Mutations in a nanobody designed against the VirG-like protein

The target is the VirG-like protein of Gammaproteobacteria: MRKIFRIALMAATLAGFTGMAQAVEVETAPEPTQDPIVQQLKLNNDQIAKIKALHKQLEADVFKIPTDSVKNGSLINVIQSGKWDEKAVREQLAAFSHIEEQARYYRMKYYFDVSQILTPEQRAEVRSQFAQAMSR

The starting nanobody, numbered sequentially along its chain, is: QLQLVESGGGLVQAGGSLRLSCTASGRTDIMGWFRQGPGKEREFVALISLSDGDTYYADSVKGRFTISRDNAKNTLYLQMNSLKSEDTAVYYCAAQERLPGFNTFKIYWGKGTRVTVSS

The predicted pose of the binder on its target:
Amino acid sequence: MRKIFRIALMAATLAGFTGMAQAVEVETAPEPTQDPIVQQLKLNNDQIAKIKALHKQLEADVFKIPTDSVKNGSLINVIQSGKWDEKAVREQLAAFSHIEEQARYYRMKYYFDVSQILTPEQRAEVRSQFAQAMSR
Amino acid sequence: QLQLVESGGGLVQAGGSLRLSCTASGRTDIMGWFRQGPGKEREFVALISLSDGDTYYADSVKGRFTISRDNAKNTLYLQMNSLKSEDTAVYYCAAQERLPGFNTFKIYWGKGTRVTVSS
């Protein structure tokens, strides 16, 4: 996960340097029908509907995260200039980190809310699968 | 890449109305509006989900602003009523595209359109 996130963050920075529109890649959760965590549970139709509504709220919450702190082309300009502008580099890395923290907060809240919809039996199954993964 | 072009900004008296438009060059999953007032951080205004038409608004604009979309024209609208001096800002169209094969999305921004509310 950390290596994939760092690669995605660098790609988002580079992809944003040449366009008129600024694009930032932000990690979120899969649609519930494609989410392995959700699909492993034997959910009834009511639970599925509630999880879909929670996922829609997650996407809305992540959309609302301000990304204008990412300055188009600022990090690529450091490379192209050949001058190490430590202040500019640190400010942009901090901006990406802050956006990621907010996105991770909302993703964690989503999975917590999903867990609250589960029955005790379903929650026990999730804990068992997690304990199994951790023992390896 | 996805292009977003805003229009409809201008000068309007307090209490007046204005409609902003944003045309997108391609398909999106969520579209919305942000604004940045003088000396302020950019803030969320409203969004619409293209899959089901659900809308969300910032508390400061609820009941006064209406977001809508014309799917045939691929155009997003923001109807702003009962405008106040604190609504003075550059308004930015934004769009979200979910990337295939990843649990990520890209957020694109337009260049913005200026709205000035005079008293």

Every structure and outcome here comes from computational prediction, and no binding has been measured.

1. We begin with L99→K in the nanobody, and computed binding stays about the same. The leucine only grazes target E25, and the lysine finds no steady partner, despite that acidic neighbour. An opposite charge nearby does not guarantee a salt bridge. The starting design remains our reference, the best design so far, on which the next variant is built.

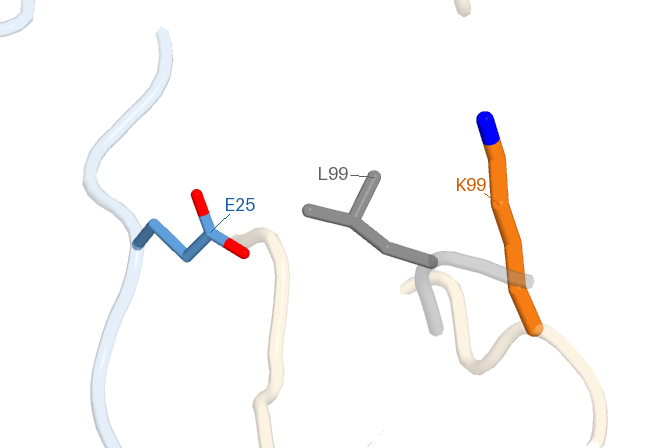
L99→K near target E25, with the old side chain in gray, the new one in orange and the target in blue. Dashes in these pictures mark polar contacts in a single prediction; the text counts only contacts that most of the models share.

2. With T104→K, predicted binding is stronger. The threonine rests against target V26, in a strand. Lysine keeps that contact, extends to E27 and forms a salt bridge with E25. It probably suits this stretch because its long hydrocarbon stem can lie along the valine while its charged tip meets a glutamate. This variant becomes the reference.

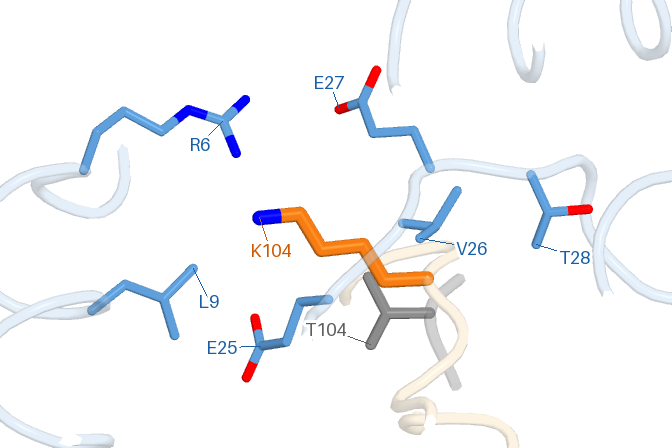
T104→K with target R6, L9 and E25 through T28.

3. Next is I107→A, which is predicted to improve binding. Both residues make the same backbone hydrogen bond to target V24, so the differences lie elsewhere. Binder W109 settles against target P66 and T67 and gives up a backbone bond to Q22, while binder F105 and K106 lose touch with target V62 and E25, respectively. A smaller side chain may let this segment sit more comfortably, though the contacts give no clear cause. We carry A107 forward.

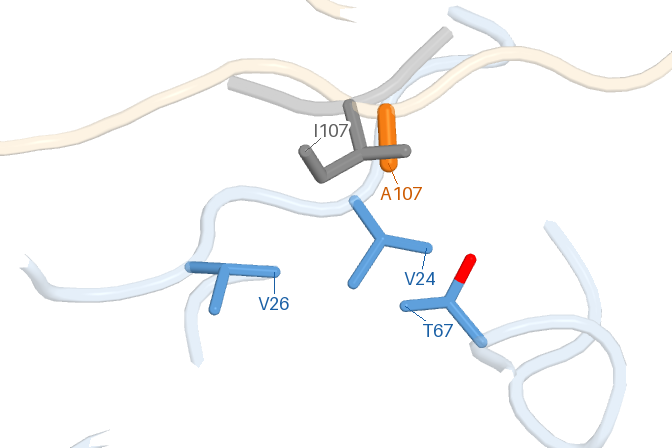
I107→A with target V24, V26 and T67.

4. S49→I gives a better predicted binder. The serine has no lasting contact with the target, whereas isoleucine reaches K56 on a target helix. Binder L47 also picks up target K64. The likely benefit is added nonpolar contact, since much of a lysine side chain is hydrocarbon. I49 joins the reference.

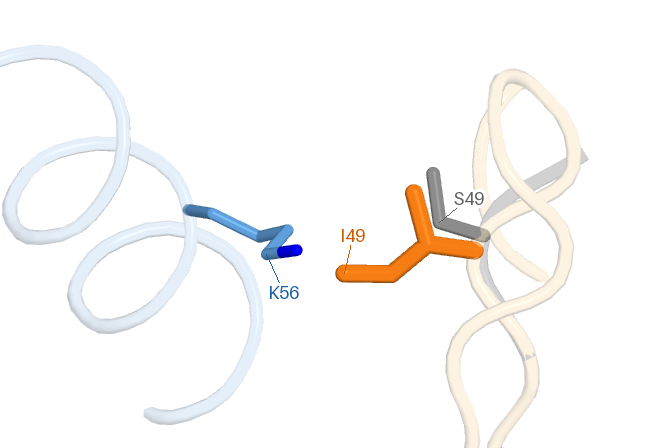
S49→I beside target K56.

5. After D54→S, the design ranks about level with the reference. The aspartate's salt bridge to target K56 gives way to a hydrogen bond and close contact with the same lysine. A negative charge therefore seems optional here, perhaps because binder D52 also pairs with K56. We keep D54.

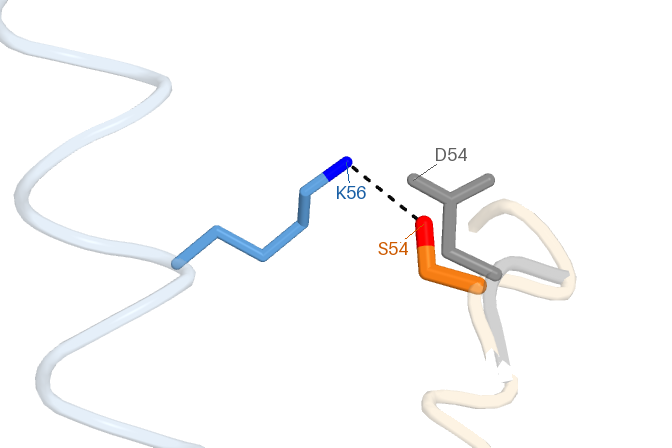
D54→S beside target K56.

6. The pair D54→Y/F102→I leaves predicted binding essentially unchanged. Tyrosine lies against target K56 in place of the salt bridge. Binder F102 only skims target A29, P30, E31 and Q34, and isoleucine just brushes E25 instead. Both positions look tolerant, although opposing effects could cancel in a double mutation. Neither change is retained.

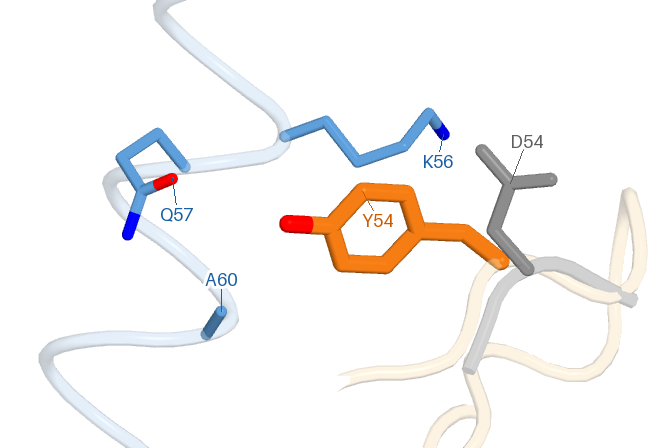
D54→Y with target K56, Q57 and A60.

7. Now take A94→W: computed binding goes down sharply. The alanine touches target F63, a helix residue surrounded by binder side chains. Tryptophan touches it too, but binder F34 and F44 lose their hold on F63, and binder I30 leaves target E59. New contacts from binder N103 and F105 do not compensate. The large indole ring probably crowds the pocket that receives F63, so a small residue here may be valuable for the room it leaves. A94 stays.

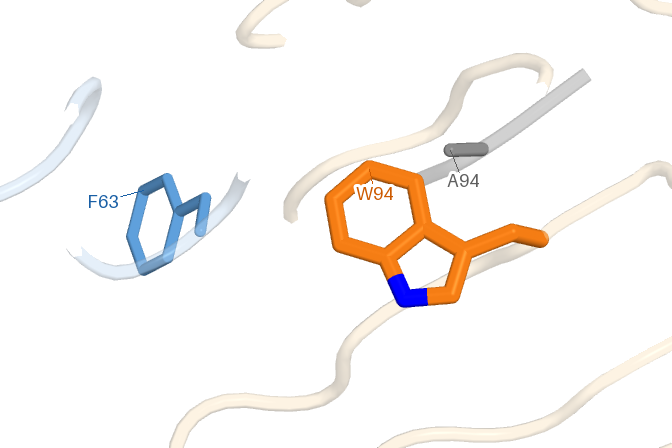
A94→W beside target F63.

8. G32→P is predicted to impair binding. Glycine and proline each make only marginal contact with target F63, yet binder F34 and F44 again separate from that ring, and I30 from target E59. Other contacts appear, including binder F34 with target I65 and a hydrogen bond from binder Q96 to the F63 backbone. Proline restricts the backbone and lacks an amide hydrogen, so it may distort the pocket indirectly. The reference keeps its glycine.

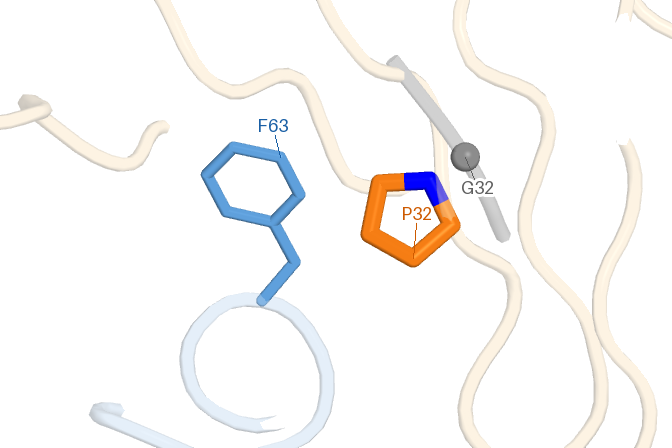
G32→P beside target F63.

9. For N103→S, computed binding holds steady. Both residues form a backbone hydrogen bond with target T28, and serine also leans on P30. A bond between main chains can survive a change of side chain, which plausibly explains the tolerance. We continue with N103.

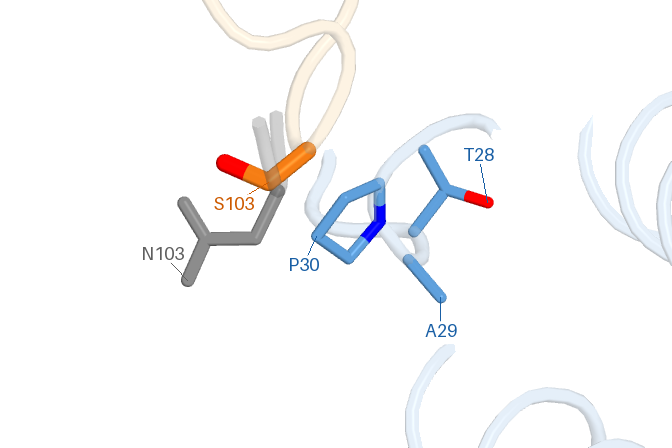
N103→S with target T28, A29 and P30.

10. The variant L47→H/K104→A is a far poorer predicted binder. Leucine spans target A60, F63 and K64, while the more polar histidine loses K64. At binder position 104, alanine gives up the salt bridge to target E25 and scarcely reaches V26, E27 or T28. Contacts with both the helix and the strand thus suffer, and we cannot say how much of the drop belongs to either mutation. Both are set aside.

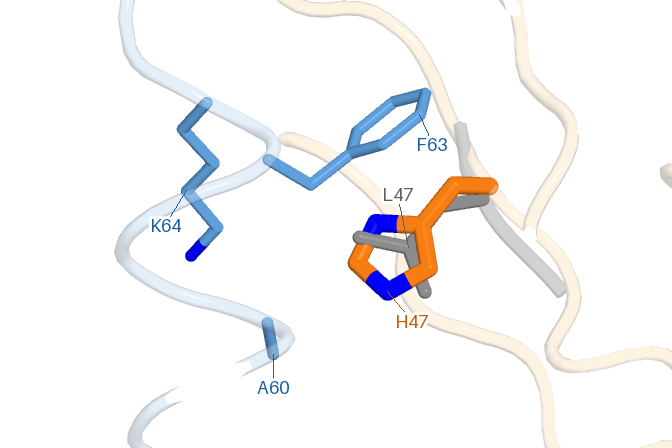
L47→H with target A60, F63 and K64.

11. With Q96→H/K106→R, computed binding goes up. Histidine preserves the glutamine's contact with target F63 and adds V62. Arginine stays against target A23, as the lysine does, and adds a salt bridge to E25. The ring may fit the helix surface more fully, and the longer cation may reach the glutamate more easily, but neither mutation is tested alone. Together they enter the reference.

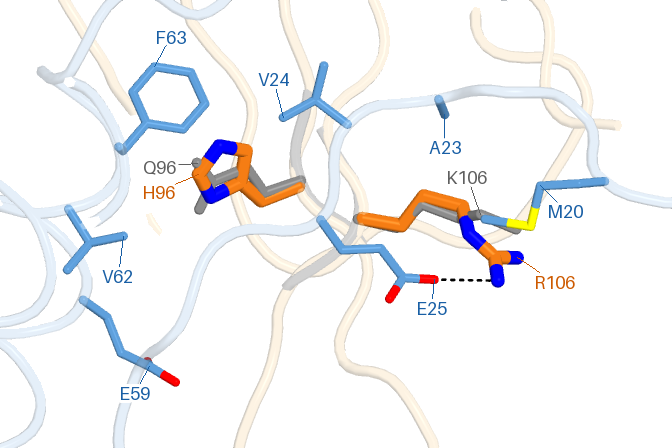
Q96→H/K106→R with target residues including A23, E25, V62 and F63.

12. L99→V makes no appreciable difference to predicted binding. In the current reference, leucine lies against target E25, and the shorter valine hardly reaches it. Since lysine is also neutral at this position, the side chain seems to contribute little. L99 remains.

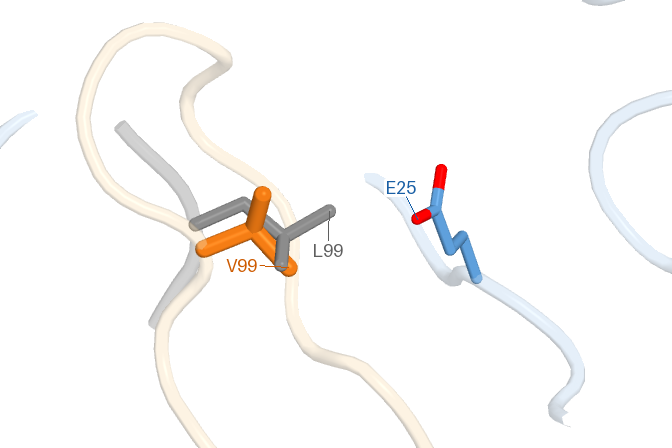
L99→V near target E25.

13. The E97→V variant ranks alongside the reference. Neither glutamate nor valine has a stable contact with the target, which probably explains why removing a charge matters so little. Nearby, binder R98 gains contact with target E31 and binder F105 loses target V62, without a clear net effect. We leave E97 in place.

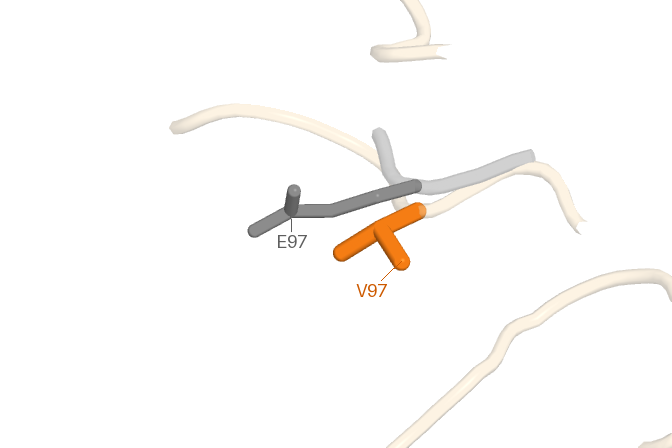
E97→V, with no target residue close enough to be drawn.

14. Predicted binding is much the same after Y56→Q. The binder's tyrosine sits against target A60, whereas glutamine forms hydrogen bonds to target Q57 and K64. This looks like an even trade of nonpolar contact for polar bonds, which must compete with water. The tyrosine is kept.

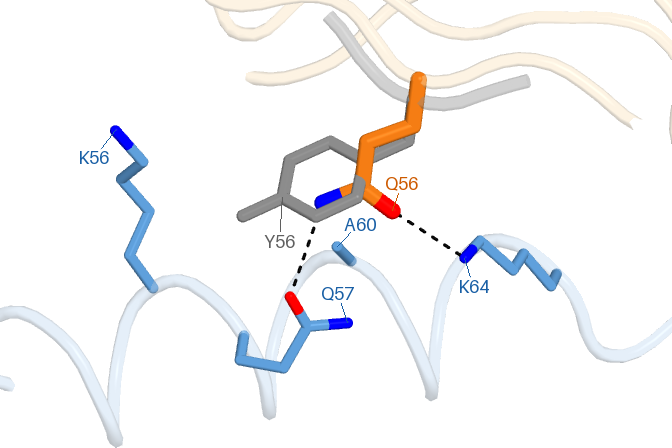
Binder Y56→Q with target K56, Q57, A60 and K64.

15. K104→R yields a comparable predicted binder. Arginine retains the salt bridge to target E25, adds a hydrogen bond to its backbone and pairs with target E100, while touching V26 in place of E27. The extra polar bonds bring no evident gain, suggesting that either long, positive side chain supplies what this position needs. The reference still carries K104.

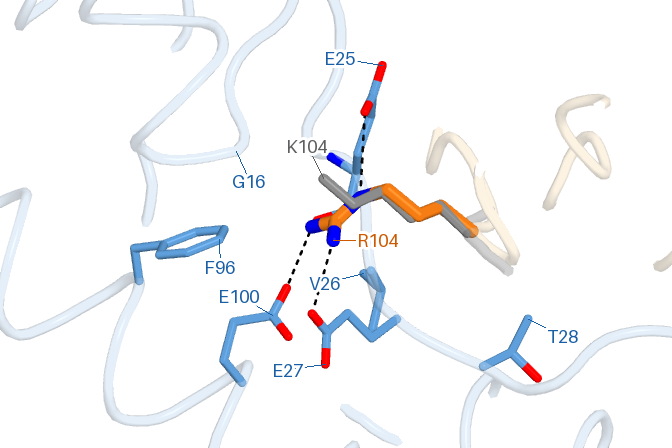
K104→R with target residues including E25, V26, E27 and E100.

16. With A107→T, computed binding is about where it was. The backbone bond to target V24 persists, and threonine adds a further hydrogen bond to that backbone while nestling against V24 and V26. Given that alanine ranks better than isoleucine, modest size may matter more here than added contact. A107 is retained.

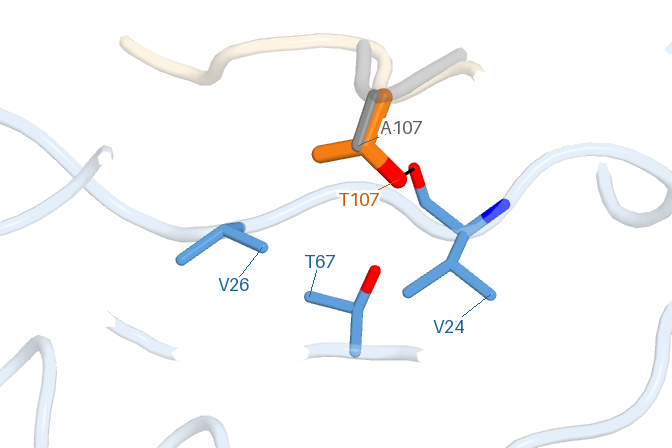
A107→T with target V24, V26 and T67.

The best design overall is variant 11, which carries S49→I/Q96→H/T104→K/K106→R/I107→A. It ranks far better than the start, and its interface is predicted with confidence.

Its sequence is: QLQLVESGGGLVQAGGSLRLSCTASGRTDIMGWFRQGPGKEREFVALIILSDGDTYYADSVKGRFTISRDNAKNTLYLQMNSLKSEDTAVYYCAAHERLPGFNKFRAYWGKGTRVTVSS

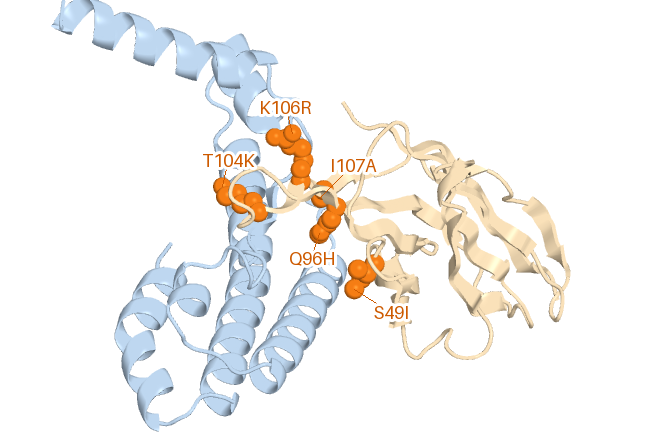
The whole final complex, with the target in pale blue, the binder in pale orange and the side chains that differ from the start as orange spheres.

So what does this target want from a binder? First, the predictions favor a largely hydrophobic pocket around target F63, lined by binder I30, F34, F44, L47, A94 and H96. They favor keeping position 94 small and glycine at 32. Leucine at 47 and histidine at 96 belong to the preferred arrangement, although the evidence for each comes from a paired mutation.

Second, they favor backbone pairing between binder 103, 105 and 107 and target T28, V26 and V24, with positive charge near target E25. That means lysine or arginine at binder 104, possibly helped by arginine at 106, and a compact alanine or threonine at 107. Third, they favor a nonpolar side chain such as isoleucine at binder 49, against target K56 and alongside the salt bridge from binder D52.

Binder positions 54, 56, 97, 99 and 103, and probably 102, tolerate the mutations tried. For predicted binding, the things to avoid are bulk at 94, proline at 32, a side chain as large as isoleucine at 107, and a polar residue at 47 combined with loss of the positive charge at 104.